A binder at this site faces a mixed chemical problem: the edge of a strand offers backbone hydrogen bonds, while the surrounding helices and strands interleave greasy side chains with charged ones. The target is a bacterial FeoA domain protein, and the binder is a nanobody, numbered sequentially rather than by an antibody scheme. All structures and binding outcomes here come from computation, not measurement.

Target sequence: MTLAEAKEGKHFIVTATRSDEVTMQAVRFGIGEGARIGIAKNIKGGPVIIALNEMELAVGRDVAFQIDVSEVG

Starting binder: DVQLQESGGGLVQAGGSLRLSCAASGSNYIISSMGWWRQAPGKEREFVARIINFRDTDLADSVKGRFTISIDSAENTLALQMNRLKPEDTAVYYCFAKSGSDYWGQGTQVTVSS

Folding the sequences together gives this model.
Amino acid sequence: MTLAEAKEGKHFIVTATRSDEVTMQAVRFGIGEGARIGIAKNIKGGPVIIALNEMELAVGRDVAFQIDVSEVG
Amino acid sequence: DVQLQESGGGLVQAGGSLRLSCAASGSNYIISSMGWWRQAPGKEREFVARIINFRDTDLADSVKGRFTISIDSAENTLALQMNRLKPEDTAVYYCFAKSGSDYWGQGTQVTVSS
Repeated sequence: MTLAEAKEGKHFIVTATRSDEVTMQAVRFGIGEGARIGIAKNIKGGPVIIALNEMELAVGRDVAFQIDVSEVG
Repeated sequence: DVQLQESGGGLVQAGGSLRLSCAASGSNYIISSMGWWRQAPGKEREFVARIINFRDTDLADSVKGRFTISIDSAENTLALQMNRLKPEDTAVYYCFAKSGSDYWGQGTQVTVSS
């Protein structure tokens, strides 16, 4: 699934990023392949707010659709 | 790309309060920090407040103790609560967001009368 569909309150691992531009952005912010993230907020029509380590990031929907994630069981 | 839209500016008497809001729209961005700058007539744009990595706040010395910056999680907006306003706070207030590049709103006028 993509980050855009990830549910609030759950944790995920980033498994892929789909374009060079999204990959560069993701790596710059520490959410490239292998990153573990939580979902703080995911309201349709707005950004996905993710949590990692001691920070939060706002990820726009077009970027979120290009980040593949897998739920951590 | 991200578009920033400020709201909440206006005219207020000295000693009064205003709350500014900034909404981010668009779809192709990752934002790590947001904040406020202001520009009074004939002056350079100056830093007011920011939230770094959506955790750490930083305020200019001239507004510490009077202004508070926060994220409204219900509306996903950046807010600037301005209390005990002074005439020297009169300026256009700009929202900014850091996303690899810097993005700026169009500004909202705050006027503090004596």

At the start, binder CDR1 runs alongside target A58 to V63, and CDR2 meets target E54 to A58. Each design is compared with the baseline, the best design so far.

## Design 1: G100D

Problem: What happens when binder G100, in CDR3, becomes aspartate?

Solution: G100D is predicted to stabilize the complex and enters the baseline. Glycine only grazes the target's helical R28 and F29, whereas D100 makes a backbone hydrogen bond to R28. A side chain that can reach this arginine plausibly helps the loop settle.

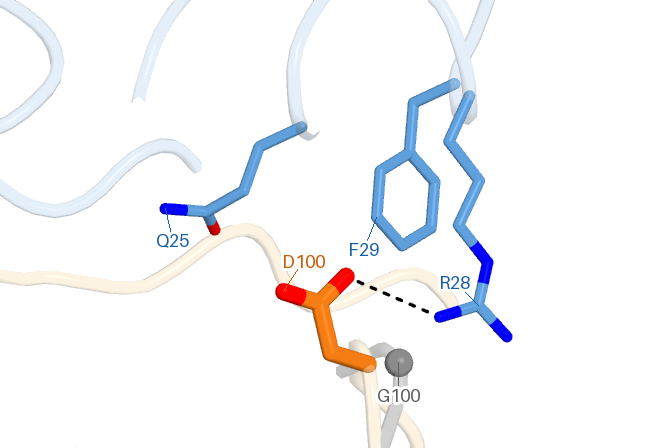
G100D near target Q25, R28 and F29, with the old residue gray, the new orange and the target blue. Here and below, any dashes link polar atoms that lie close in one sampled model; a bond that most other predictions lack is treated as absent in the text.

## Design 2: S99E and D100A

Problem: How does the binder fare if S99E and D100A shift the CDR3 acid by one position?

Solution: Predicted affinity is lower, so the baseline stands. A100 touches target R28 but lacks the hydrogen bond, and E99, like serine, hardly engages the target. Binder framework residue N76 also leaves target P47. The relocated acid apparently finds no partner, though neither replacement is tested alone.

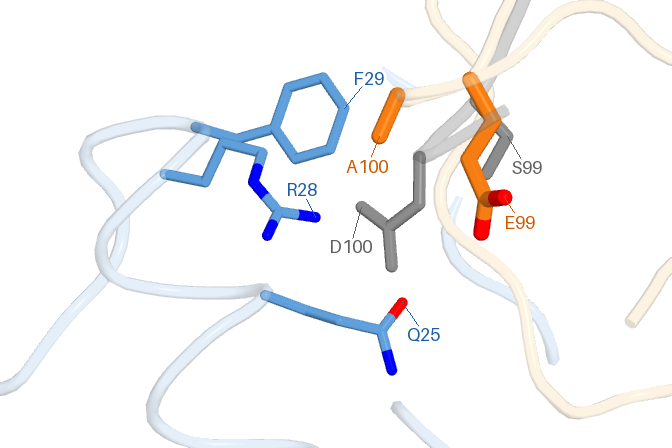
S99E and D100A beside target Q25, R28 and F29.

## Design 3: R55D and D100Q

Problem: What follows from reversing a CDR2 charge with R55D while neutralizing CDR3 with D100Q?

Solution: Predicted binding is essentially unchanged, and the baseline stays. Binder R55 has a salt bridge to target E56 and a hydrogen bond to the E54 backbone; D55 holds no lasting contact. Q100 merely brushes the helix around target R28. Binder N53 shifts its hydrogen bonding from target E56 to E54, which may offset these losses.

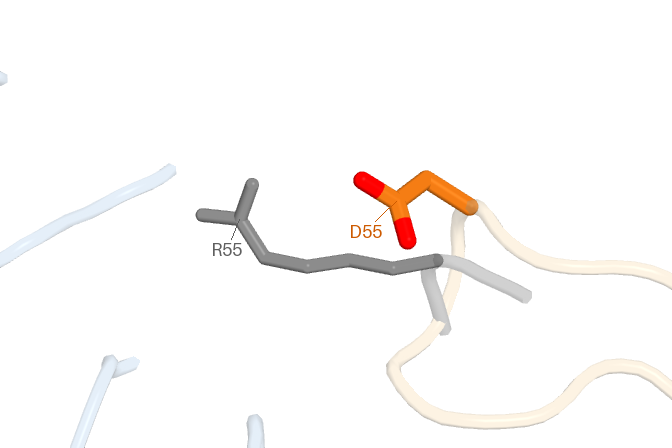
R55D, with the old binder overlaid on the new pose and no target residue near enough to draw.

## Design 4: I31F and R55H

Problem: Do two rings, I31F in CDR1 and R55H in CDR2, help or hurt?

Solution: The pair is favored by the calculation, and both join the baseline. F31 keeps isoleucine's backbone hydrogen bond to target A58, while H55 gives up the salt bridge and scarcely reaches target E56. Nearby, binder S27 gains contact with target R61 and binder Y29 with A58, although some backbone bonds elsewhere disappear. The loops may sit better, but neither replacement can take the credit alone.

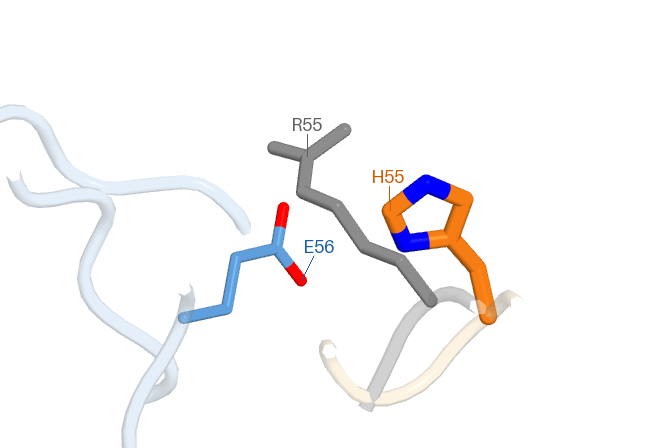
R55H near target E56, with the old binder overlaid on the new pose.

## Design 5: F31L

Problem: What does exchanging the binder's aromatic F31 for leucine do?

Solution: F31L gives a poorer predicted binder and is discarded. The backbone bond to target A58 survives, but binder Y29 loses A58 and binder N53 loses E56. The phenyl ring may work indirectly, by supporting the neighboring loops.

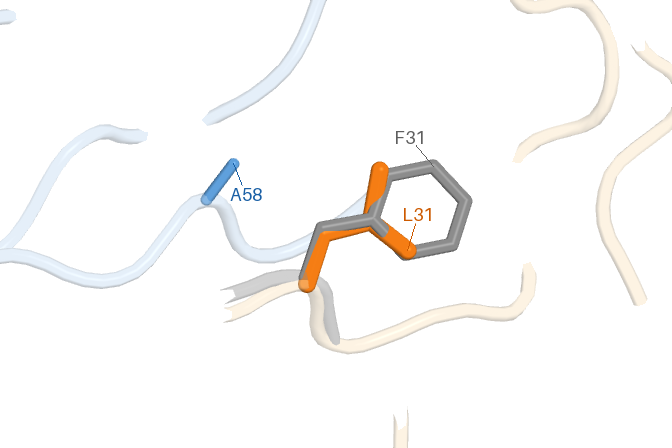
F31L next to target A58.

## Design 6: I30L

Problem: How does the CDR1 replacement I30L, a swap between isomers, affect binding?

Solution: It is predicted to destabilize the complex greatly, so I30 stays. Isoleucine nestles among target Q25, F29, L57, V59 and V63, between helices and strand. Leucine keeps only F29 and L57. Since both are equally large and greasy, the branch point probably decides the fit.

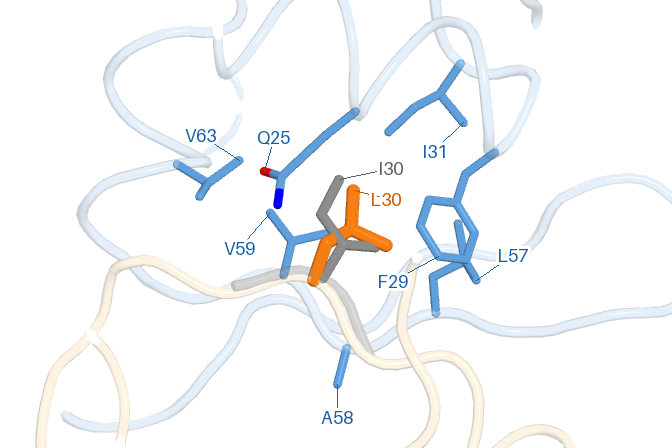
I30L among target Q25, F29, L57, V59 and V63.

## Design 7: D100M

Problem: What if D100M puts a flexible, nonpolar side chain in CDR3?

Solution: The calculation shows no clear preference, and D100 is retained. In the current baseline, aspartate forms a salt bridge with target R28. Methionine instead lies against target M24, Q25 and R28. Nonpolar contact seems able to substitute for the charge pair.

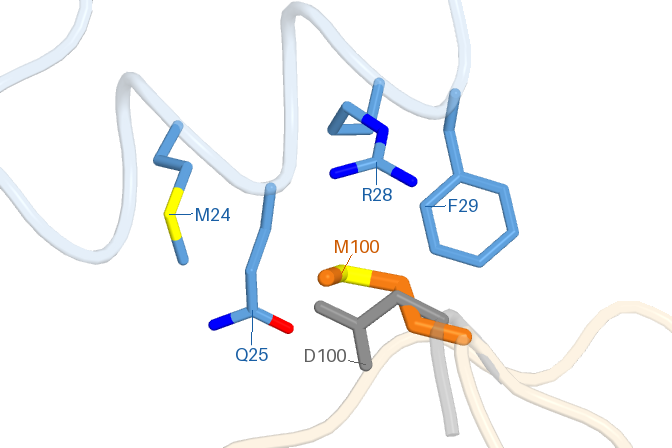
D100M beside target M24, Q25, R28 and F29.

## Design 8: N53F

Problem: What comes of replacing polar N53 in CDR2 with phenylalanine?

Solution: N53F is predicted to improve binding greatly and becomes part of the baseline. Asparagine hydrogen-bonds to the backbone of target E54 and E56; phenylalanine instead covers target I49, E56, L57 and A58. Binder I52, F54 and H55 also gain contacts. Burying this largely nonpolar strand surface likely outweighs the lost hydrogen bonds.

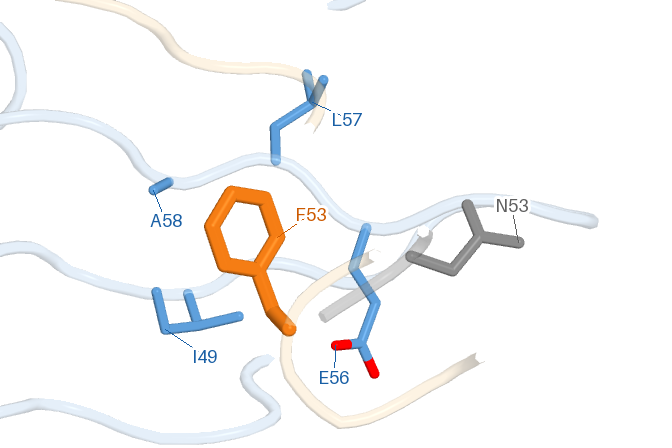
N53F with target I49, E56, L57 and A58, the old binder overlaid on the new pose.

## Design 9: N28T

Problem: How does the complex respond to N28T, which puts a branched polar residue in CDR1?

Solution: Predicted affinity is much lower, and N28 remains. Asparagine only skims the target, whereas threonine hydrogen-bonds to target E21 and touches V63. Binder H55 loses target E54, but the contacts do not explain so large a drop. Branching might strain the loop.

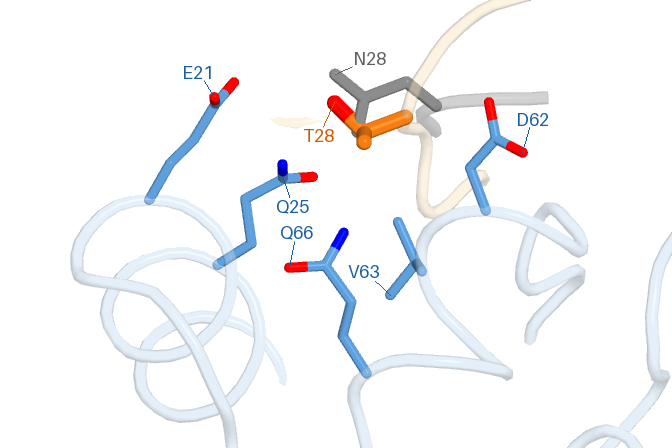
N28T near target E21, Q25, D62 and V63.

## Design 10: F53L

Problem: What is the effect of F53L, which keeps this CDR2 position nonpolar but smaller?

Solution: The calculation strongly disfavors it, leaving the baseline intact. Leucine still meets target E56, L57 and A58 but misses I49, and binder I52, H55 and N76 lose contacts. The ring's reach and flat face appear to matter.

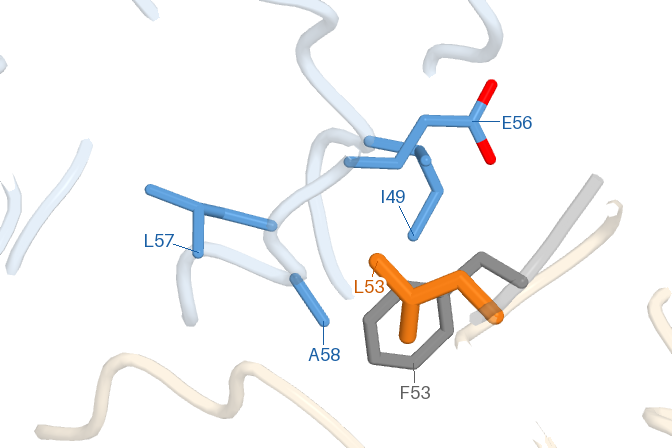
F53L against target I49, E56, L57 and A58.

## Design 11: F53Y

Problem: And what if F53Y adds a hydroxyl to the binder's ring?

Solution: This is a far poorer predicted binder, so F53 is kept. Tyrosine lies by target M55 and E56, away from I49, L57 and A58, while binder F54 loses target K41 and I49. The nonpolar patch probably cannot accommodate the hydroxyl, forcing a rearrangement.

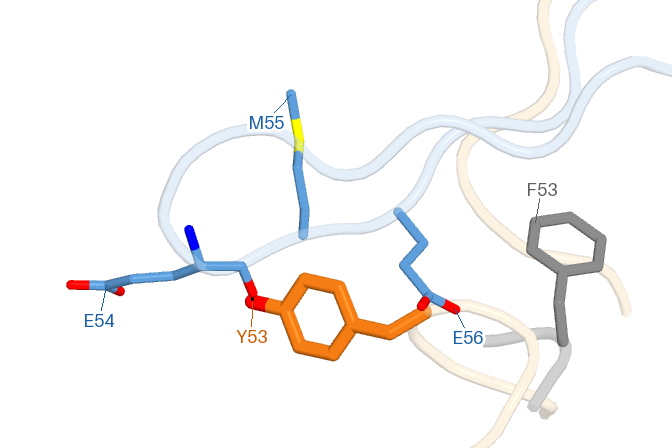
F53Y near target E54, M55 and E56, with the old binder overlaid on the new pose.

## Design 12: Y29F and I52R

Problem: What results from removing a CDR1 hydroxyl with Y29F and adding a CDR2 charge with I52R?

Solution: Together they are predicted to impair binding, and neither is kept. Binder F29 preserves tyrosine's contacts with target P47, A58 and G60. R52 barely reaches target E56, which isoleucine rests against, and forms no salt bridge. That suggests position 52 as the cause, without isolating it.

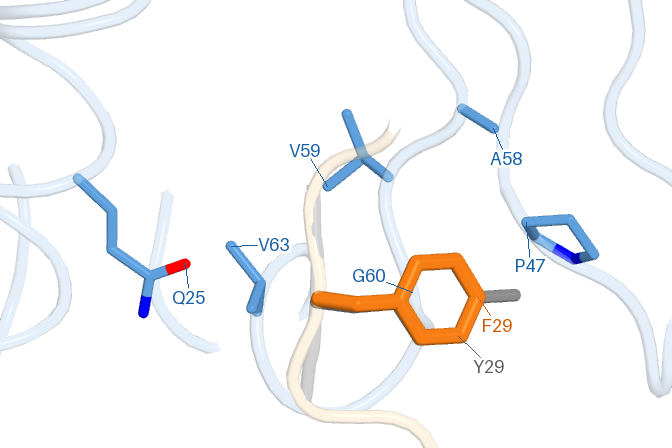
Y29F beside target P47, A58 and G60.

## Design 13: F54G

Problem: What happens when F54G removes a CDR2 side chain?

Solution: Predicted affinity falls sharply, and the baseline holds. Glycine keeps the backbone hydrogen bond to target E56 but loses the ring's contact with K41 and I49. Binder I52, F53 and H55 shed contacts too, so the ring likely both covers target surface and steadies its loop.

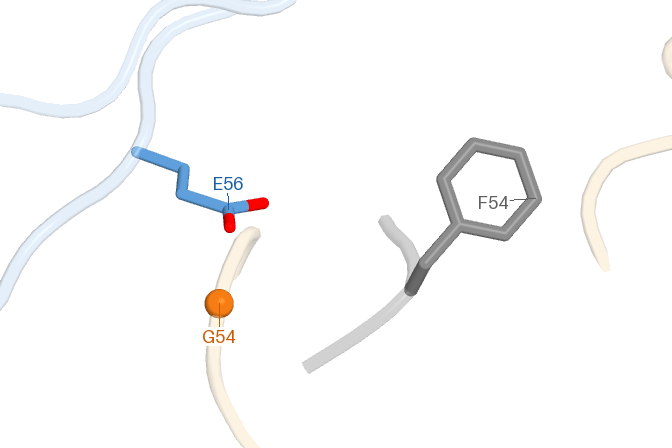
F54G near target E56, with the old binder overlaid on the new pose.

## Design 14: Y29N and I52N

Problem: How do two small amides, Y29N in CDR1 and I52N in CDR2, compare with the baseline?

Solution: They are heavily disfavored by the calculation and are dropped. The baseline has Y29 against target P47, A58 and G60, and I52 against E56. The new design cannot be placed reliably, so its contacts are unknown. Lost nonpolar bulk is a plausible cause, at either position or both.

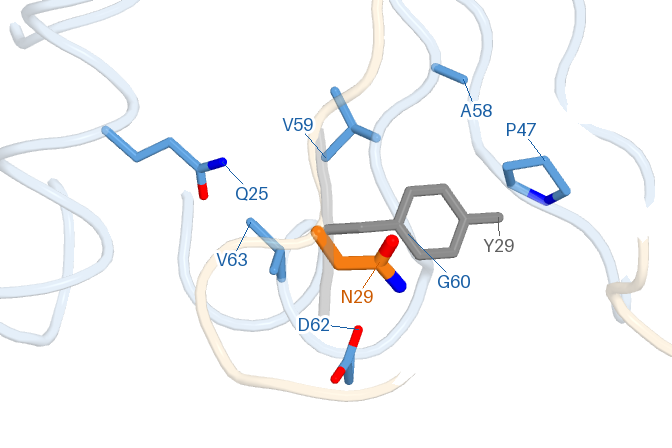
Y29N with target P47, A58 and G60.

## Design 15: F31S

Problem: What does a small polar residue do in CDR1, through F31S?

Solution: Serine is predicted to destabilize the complex severely, so F31 stays. The backbone bond to target A58 again persists, but binder Y29 loses target P47 and binder N76 loses its hydrogen bond to G45. A larger penalty than with leucine fits an indirect, supporting role for bulk here.

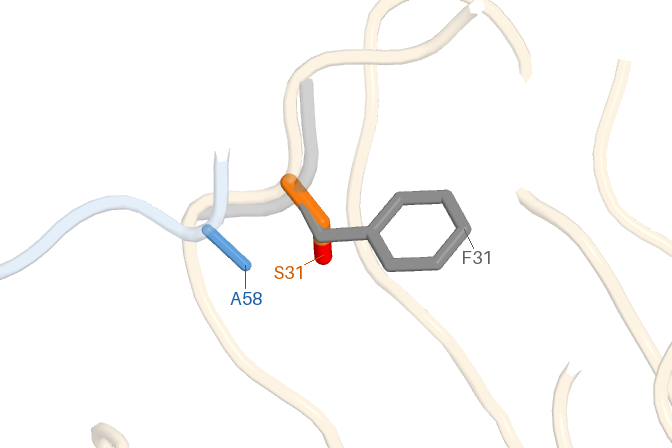
F31S next to target A58.

## Design 16: Y29F and F31L

Problem: How do the CDR1 replacements Y29F and F31L behave together?

Solution: The combination is a poorer predicted binder and is set aside. Both positions keep their backbone bonds, but binder F29 lacks tyrosine's contact with target A58. F31L alone also loses that contact and is disfavored, so it could account for the result, leaving the effect of Y29F unresolved.

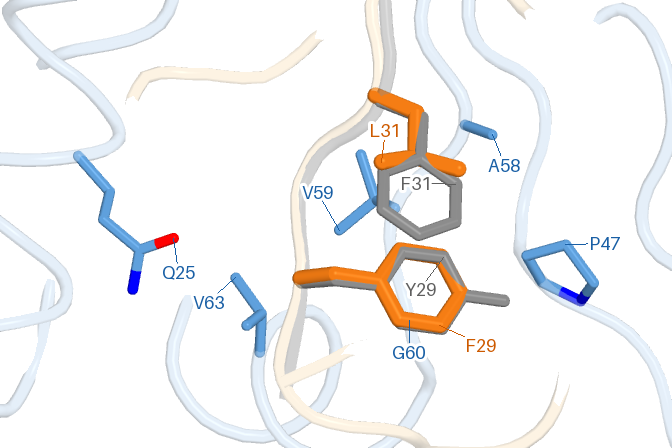
Y29F and F31L near target P47, A58 and G60.

## What the predictions favor

The best overall is design 8, carrying I31F, N53F, R55H and G100D. It is a far better predicted binder than the start, with a confidently modelled interface.

Final binder: DVQLQESGGGLVQAGGSLRLSCAASGSNYIFSSMGWWRQAPGKEREFVARIIFFHDTDLADSVKGRFTISIDSAENTLALQMNRLKPEDTAVYYCFAKSDSDYWGQGTQVTVSS

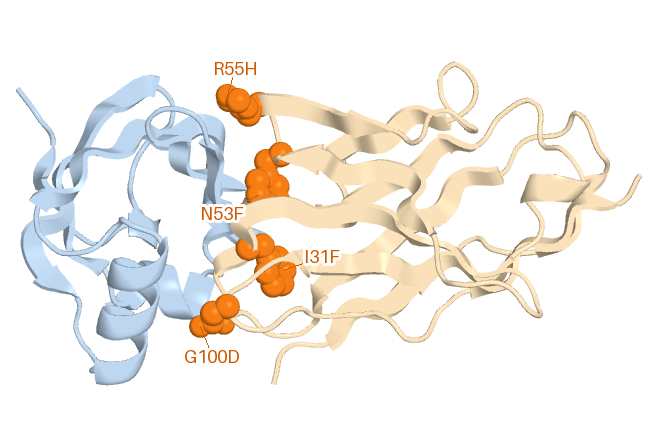
The final complex, target pale blue and binder pale orange, with side chains that differ from the start as orange spheres.

The predictions favor backbone pairing reinforced by closely fitted nonpolar side chains. Binder S27, Y29, F31 and F54 hydrogen-bond through their backbones along target E56 to D62. Position 30 wants isoleucine between the helices and strand. Positions 53 and 54 want phenylalanine over the surface around target I49, and position 31 favors it too, probably as loop support. Y29 and I52 are best retained, though neither is tested alone.

Charge pairs appear less decisive. Position 100 accepts aspartate or methionine beside target R28, and position 55 does not seem to need its salt bridge. The calculations argue against leucine at binder position 30, threonine at 28, a hydroxyl on the ring at 53, and smaller side chains at 31, 53 or 54.